Designing a Minibinder Against Pal

A methionine lay at the middle of this site, on a helix that ran beside an exposed strand edge, with charged residues around the rim. The target was Pal, the bacterial peptidoglycan-associated lipoprotein.

Target sequence: MCKAQGGVLQSSASQKLGACEVKAVYFGFDDATLEPETRKQLDEDFQCLQQAAFRRAILSGHTDERGTTEYNLALGMRRADAVKKYLAGLGIDFRRLKAVSYGKERPADPGHDEAAWSRNRRVELSTEQ

Starting binder, 94 residues: MRLRIEQGDNGFPLVIVRPEGGIKNNEEMKEVVRLYRILYKQLAKEYKKDGEKTFKKFKKEYAKFLKERRKEYKKKFKGIDFKEFDELIKEIEK

Backbone model:
């Protein structure tokens, strides 16, 4: 039985766009590198975005709690920008993508261990109408 | 104070600092200035690699961008001391 209940990761980390959904992508500690698995998820998110009607997609960068607020705002922006550049490279109009960072201020999981921190090091994708 | 940052429409890699709930006192303004300084230093490091002419142009554009941000903050947030913000702009223009 699949435990895909989204209380911890999936419901906070995805958005339905009609028949498909876009899902958040995740990062290692202090890192904004798009690993191969991350790029695979972004390819799927891209296909979903191509099928949906939306005015603008918002790419929201987040970090875990370690470090200063200012440092983490900048790190979150680097993550969001990396995702933006990747999606634009796949063909989404650059003007329809907006990078935002919340740093460590909006944890998906407020815990204080690696399991929580790995869930917080992320970029979430959402759309505006 | 909760902060977010977002890319400006005409100013990539220039990013706008958005204080959620507004800037209520001079300590919060100091946090905003600190963040703009961090963002500036990261970009300056990259633009220095492209030569002095490019770096000088970048500094001029960044200072102009901060002056636009200052004008918006002054309009939106009353009673805030902009001394440190203006010092950052002046530092960049040197």
């Amino acid at each position: 039985m699949c435990k895909a209940q989204g209380g911890v990761l999936q419901s906070s980390a995805s958005q339905k766009l009609g028949a498909c959904e876009v899902k958040a992508v995740y990062f290692g500690f202090d890192d904004a590198t798009l690993e191969p698995e991350t790029r695979k998820q972004l390819d799927e998110d891209f296909q979903c975005l191509q099928q949906a009607a939306f005015r603008r997609a918002i790419l929201s960068g987040h970090t875990d709690e370690r470090g200063t607020t200012e440092y983490n705002l900048a790190l979150g922006m680097r993550r969001a920008d990396a995702v933006k550049k990747y999606l634009a490279g796949l063909g989404i109009d650059f003007r329809r993508l907006k990078a935002v960072s919340y740093g460590k201020e909006r944890p998906a999981d407020p815990g204080h261990d690696e399991a929580a921190w790995s869930r917080n090091r992320r970029v979430e994708l959402s759309t505006e109408q | 104070m909760r902060l977010r940052i977002e890319q400006g429409d005409n100013g990539f890699p220039l990013v706008i600092v958005r204080p959620e709930g507004g800037i209520k006192n001079n300590e919060e303004m100091k946090e905003v200035v600190r963040l703009y300084r961090i963002l500036y230093k990261q970009l300056a490091k990259e633009y220095k690699k492209d030569g002095e002419k490019t770096f000088k142009k970048f500094k001029k554009e960044y200072a102009k961008f901060l002056k636009e941000r200052r004008k918006e903050y002054k309009k939106k947030f009353k009673g805030i001391d902009f001394k440190e913000f203006d010092e950052l702009i002046k530092e960049i223009e040197k």

The binder's first strand paired with the target's strand at A99 and S101, while its first helix lay against the target helix bearing that methionine, M77. Every structure here, and every gain, loss or tie, was a computational estimate rather than a measurement. Each step edited the running best, and edited positions always belong to the binder.

Step 1. The edits were I38L and D50E, both in the first helix. I38 had rested against target E70, and D50 had no lasting contact. According to the prediction, the variant bound no differently from the running best, and it was set aside. L38 still met E70, and E50 stayed clear of the target. Both edits preserved side-chain character, which probably explained the tie.

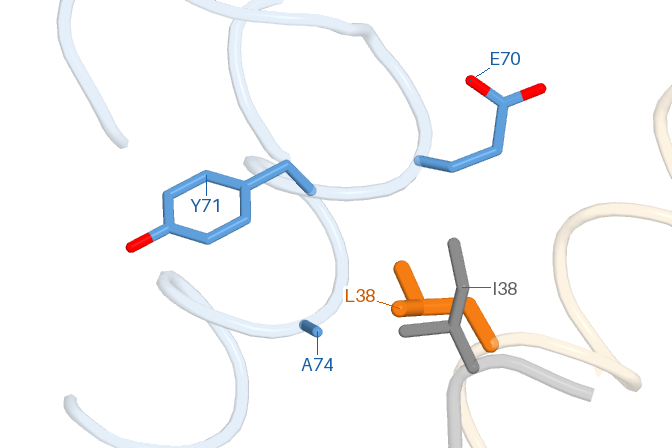
I38L beside target E70, Y71 and A74, with the old side chain gray, the new one orange and the target's residues blue. The close-ups each come from a single predicted structure, whose polar contacts are dashed; the text follows the consensus of the predictions, so the two can differ.

Step 2. L35W and Q42I also changed the first helix. L35 had nestled against target E70 and L73, while Q42 grazed A74 and R78. Relative to the running best, the pair weakened the predicted association and was dropped. No reliable binding arrangement emerged. Tryptophan may have crowded the leucine's space, or isoleucine may have suited the charged R78 poorly.

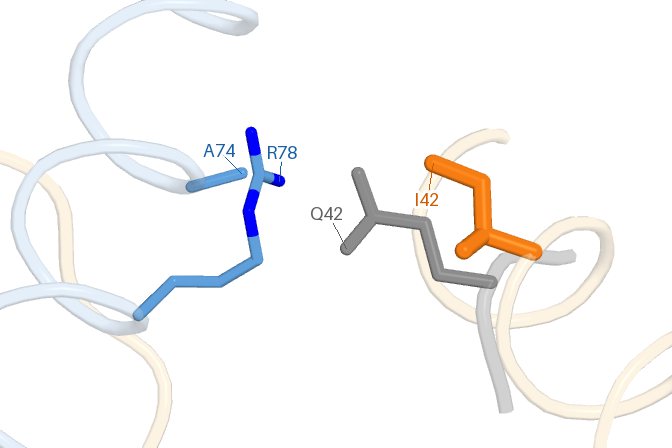
Q42I near target A74 and R78, with the variant laid onto the earlier design's pose.

Step 3. M29L and E31M lay early in the same helix. M29 had made no steady contact, and E31 only brushed target E70. The resulting binder was predicted to be tighter and became the running best. M31 lay against target T69 and E70, L29 stayed off the interface, and binder F12 lost touch with target D81. Replacing a negative charge near E70 with a nonpolar chain plausibly helped, although M29L could have contributed.

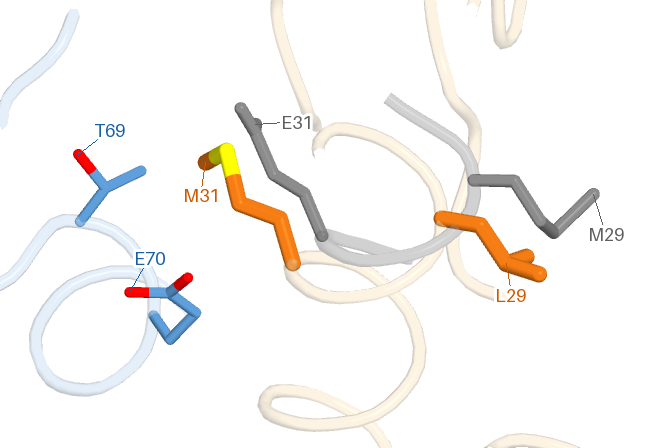
E31M and M29L, shown with target T69 and E70.

Step 4. I5H was combined with L35M. I5, in the first strand, had touched target L73 and M77 and made side-chain contact and a backbone hydrogen bond with S101. L35 had met target E70 and L73. As a result of these edits, predicted affinity fell sharply, and neither was kept. The complex could not be modelled with confidence. Polar histidine probably fitted this greasy patch badly, and methionine may not have reproduced leucine's shape.

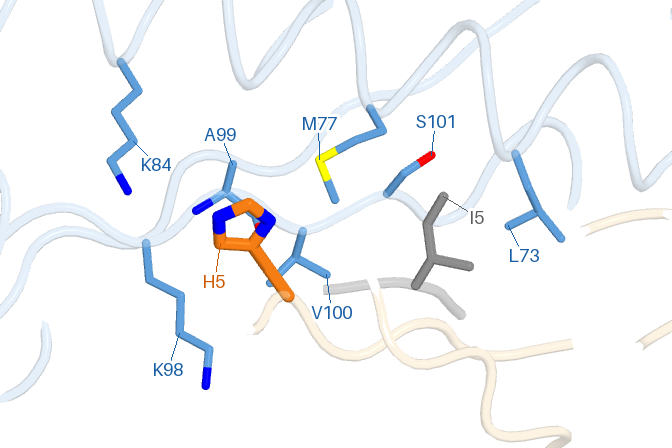
I5H near target L73, M77 and S101, with the variant superimposed on the earlier design's pose.

Step 5. R2K and I5V both changed the first strand. R2 had touched target E105 and sat near the like-charged R106, while I5 met L73, M77 and S101. According to the prediction, the variant bound about as well as the running best, which stayed in place. K2 made no lasting contact. V5 kept L73, M77 and the backbone bond to S101, suggesting that a smaller branched side chain sufficed.

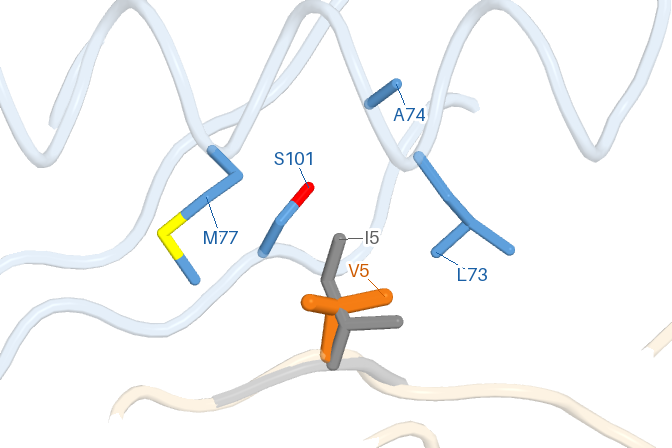
I5V among target L73, A74, M77 and S101.

Step 6. R2K was paired with E20L, in the second strand. R2 had lain against target E105, and E20 had formed a salt bridge with target R106. Relative to the running best, the edits weakened the modelled association and were discarded. K2 only skimmed E105, L20 left the interface, and binder R4 and R34 lost packing against target V100 and E70, respectively. Since R2K had been tolerated in step 5, E20L was the likelier cause, perhaps because it removed a negative charge near R106.

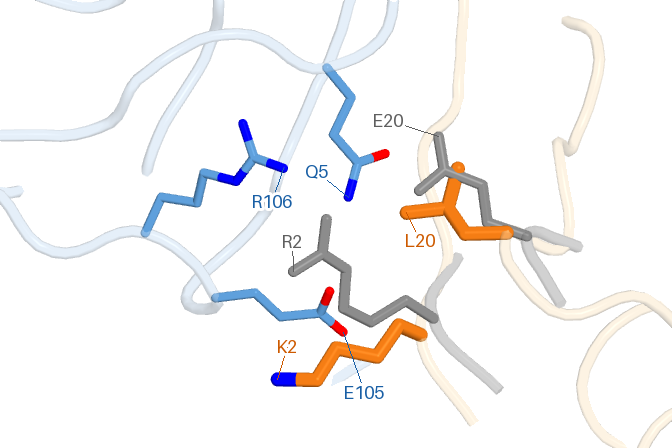
R2K and E20L with target Q5, E105 and R106.

Step 7. The edits were Q7F and L35F. Q7, in the first strand, had touched target M77 and A99, hydrogen-bonded to D81 and K84, and paired with the A99 backbone. L35 had contacted target E70 and L73. The resulting binder was predicted to be far looser and was not kept. Its placement on the target was uncertain. Phenylalanine could not make glutamine's side-chain hydrogen bonds, and a ring at 35 may have been too bulky.

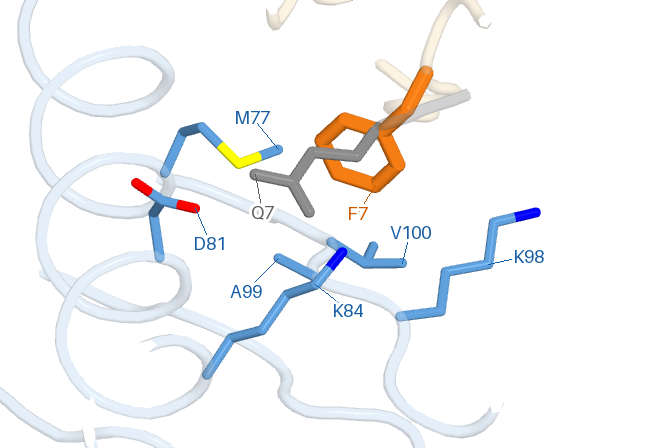
Q7F near target M77, D81, K84 and A99, with the variant laid onto the earlier design's pose.

Step 8. R4H, in the first strand, came with I38L. R4 had lain across target V100 and Y102, and I38 against E70. With these edits, predicted affinity increased, and both were carried forward. H4 kept only Y102, while L38 reached A74 as well as E70. A compact ring may have suited the tyrosine. The earlier tie involving I38L pointed toward R4H, but the partner edit and background had differed.

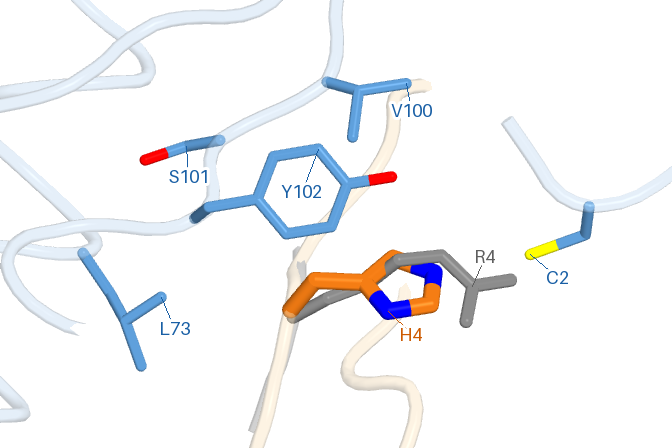
R4H beside target V100, S101 and Y102.

Step 9. L35F and Q42A both lay in the first helix. L35 had sat against target E70 and L73, and Q42 had lightly touched A74 and R78. According to the prediction, the variant bound far worse than the running best and was rejected. No dependable pose was found. Every replacement of L35 so far had ended this way, suggesting a close steric fit, though each had come with a second edit.

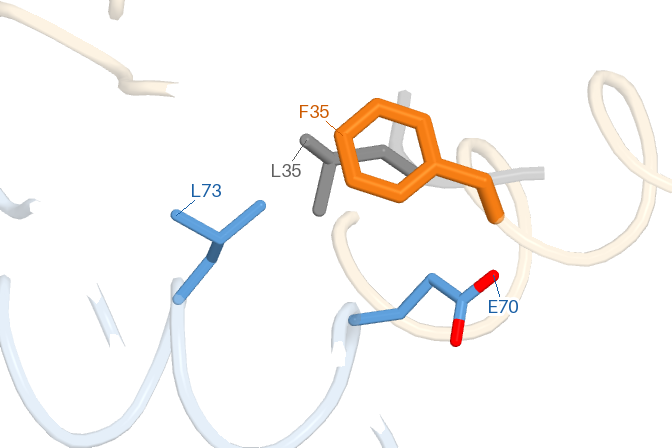
L35F beside target E70 and L73.

Step 10. Q7N and D9S shortened a strand residue and neutralized a loop residue. Q7 had contacted target M77, D81, K84 and A99, and D9 had formed a salt bridge with target R56. Relative to the running best, the pair greatly weakened the predicted association and was abandoned. N7 still bonded to K84 and A99 but lost M77 and D81, and S9 lost R56. Asparagine was probably too short to span the site, though the missing charge pair could also have mattered.

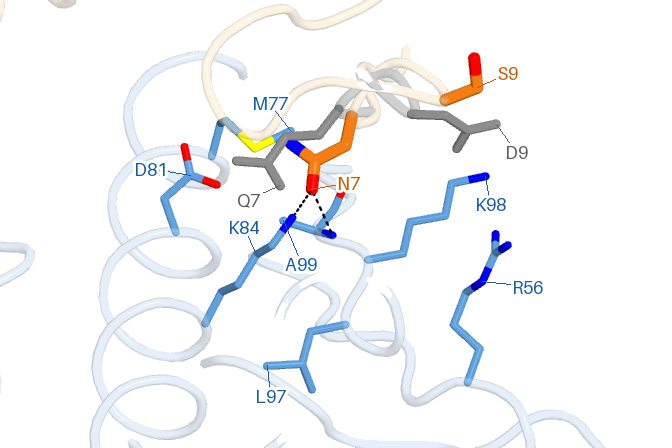
Q7N and D9S with target R56, M77, D81, K84 and A99.

Step 11. I5V was joined by the loop edit P13N. I5 had touched target L73, M77 and S101, while P13 had no regular contact. The resulting binder was predicted to be far tighter and became the running best. V5 kept M77 and S101, including the backbone bond, but lost L73. N13 just grazed target F94, and binder E6 lost target V100. These contacts did not explain the gain. Because I5V had earlier been part of a tie, removing proline may have helped by relaxing the loop.

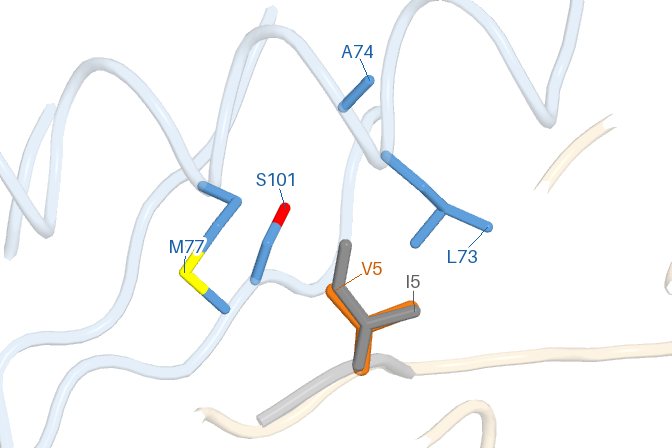
I5V with target L73, A74, M77 and S101.

Step 12. The edits were V5I and Q42N. V5 had met target M77 and S101, and Q42 by now leaned on target R78 and hydrogen-bonded to it. As a result of the edits, computed affinity decreased, so both were dropped. I5 regained target L73, but N42 lost R78 and only brushed A74. The shorter amide probably could not reach the arginine, although a cost from isoleucine was not excluded.

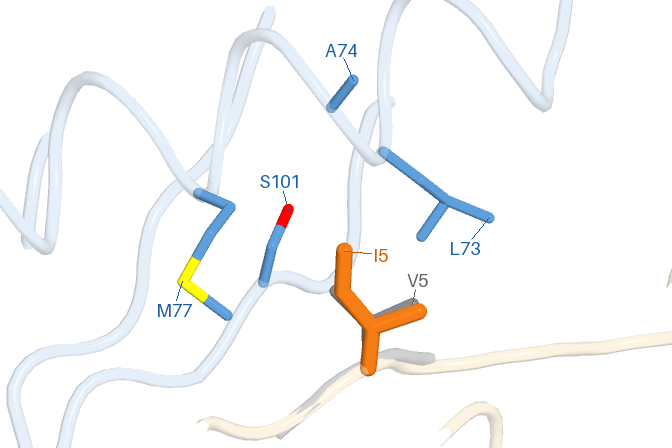
V5I among target L73, A74, M77 and S101.

Step 13. L3Y, in the first strand, came with Q42T. L3 had rested on target L73, and Q42 had bonded to R78. According to the prediction, the variant bound much worse, and the running best stood. The binder found no convincing position. Tyrosine may have been too large beside L73, and threonine too short to reach R78.

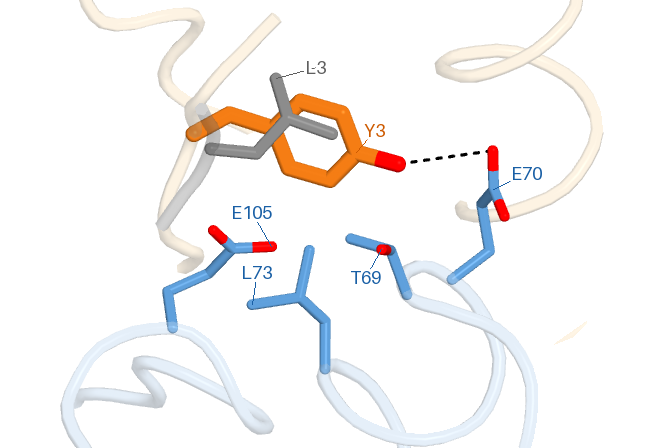
L3Y near target T69, E70, L73 and E105.

Step 14. V5L was combined with L35F. V5 had contacted target M77 and S101, and L35 had contacted E70 and L73. Relative to the running best, the pair severely weakened the predicted association and was discarded. The modelled complex was unreliable. Leucine lacks the beta-branching that favors strands, but L35F had accompanied large losses before, so V5L could not be judged separately.

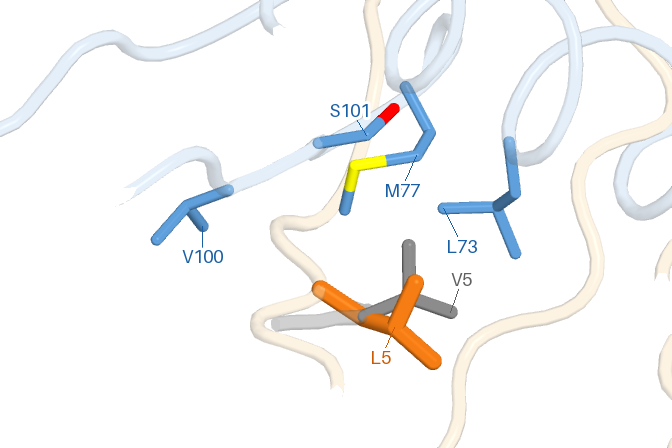
V5L near target L73, M77, V100 and S101, with the variant placed on the earlier design's pose.

Step 15. The edits were H4R and, in the first helix, E46D. H4 had lain against target Y102, and E46 had formed a salt bridge with target K85. The resulting binder was predicted to be far looser and was not retained. R4 still met Y102, but D46 scarcely reached K85. Shortening the acid probably broke the bridge, and undoing R4H may have added to the loss.

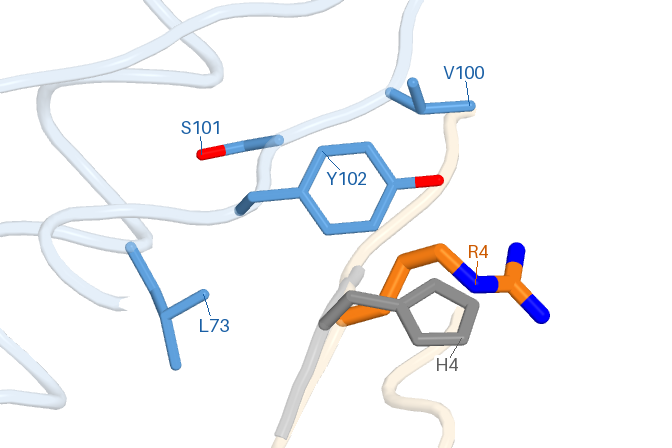
H4R beside target V100, S101 and Y102.

Step 16. P19I changed the second strand and L43A the first helix. Neither old residue had steadily touched the target. With these edits, predicted affinity increased, and both were kept. The new residues also stayed off the interface, but binder L39 gained target M77 and Q42 gained A74. E20 lost its bridge to target R106, so that bridge appeared dispensable here. The effect was presumably indirect, perhaps a more regular strand or a helix that settled closer.

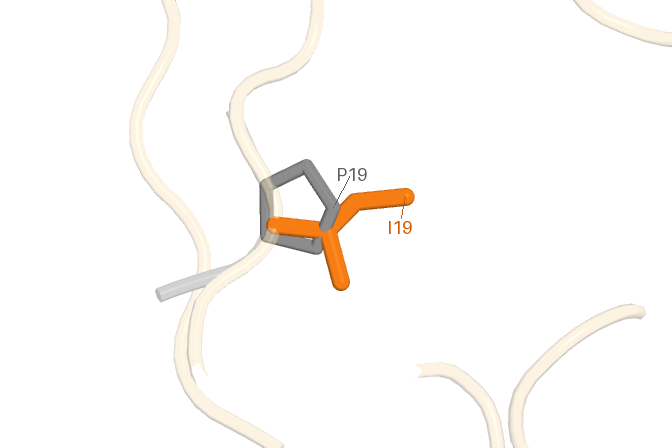
P19I, with no target residue close enough to be drawn.

This last design was the overall best, predicted to bind far better than the start and with a confidently modelled interface. It carried R4H, I5V, P13N, P19I, M29L, E31M, I38L and L43A.

Final binder: MRLHVEQGDNGFNLVIVRIEGGIKNNEELKMVVRLYRLLYKQAAKEYKKDGEKTFKKFKKEYAKFLKERRKEYKKKFKGIDFKEFDELIKEIEK

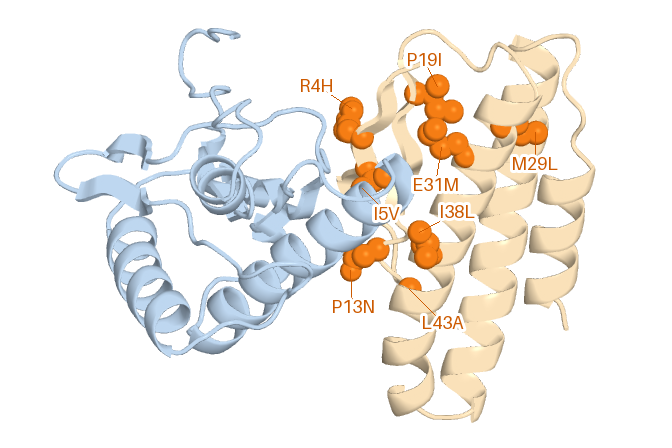
The whole final complex, with the target pale blue, the binder pale orange and side chains that differ from the start as orange spheres.

Because edits always came in pairs, single-position preferences remained inferences. The predictions favored a binder strand paired with target A99 and S101, carrying leucine at 3 against L73, histidine at 4 against Y102, a small beta-branched residue at 5 against M77, and glutamine at 7 reaching D81 and K84. Along the binder's helix, they favored nonpolar side chains, with M31, L35, L38 and L39 covering the target helix from T69 to M77. At the rim, they favored polar residues with enough reach: binder Q42 for target R78, E46 for K85 and D9 for R56. Replacing the prolines at 13 and 19 also accompanied predicted gains. The predictions argued against aromatic bulk at 3, 7 or 35, any tested substitute for L35 or Q42, histidine at 5, and shorter side chains at 7 or 46.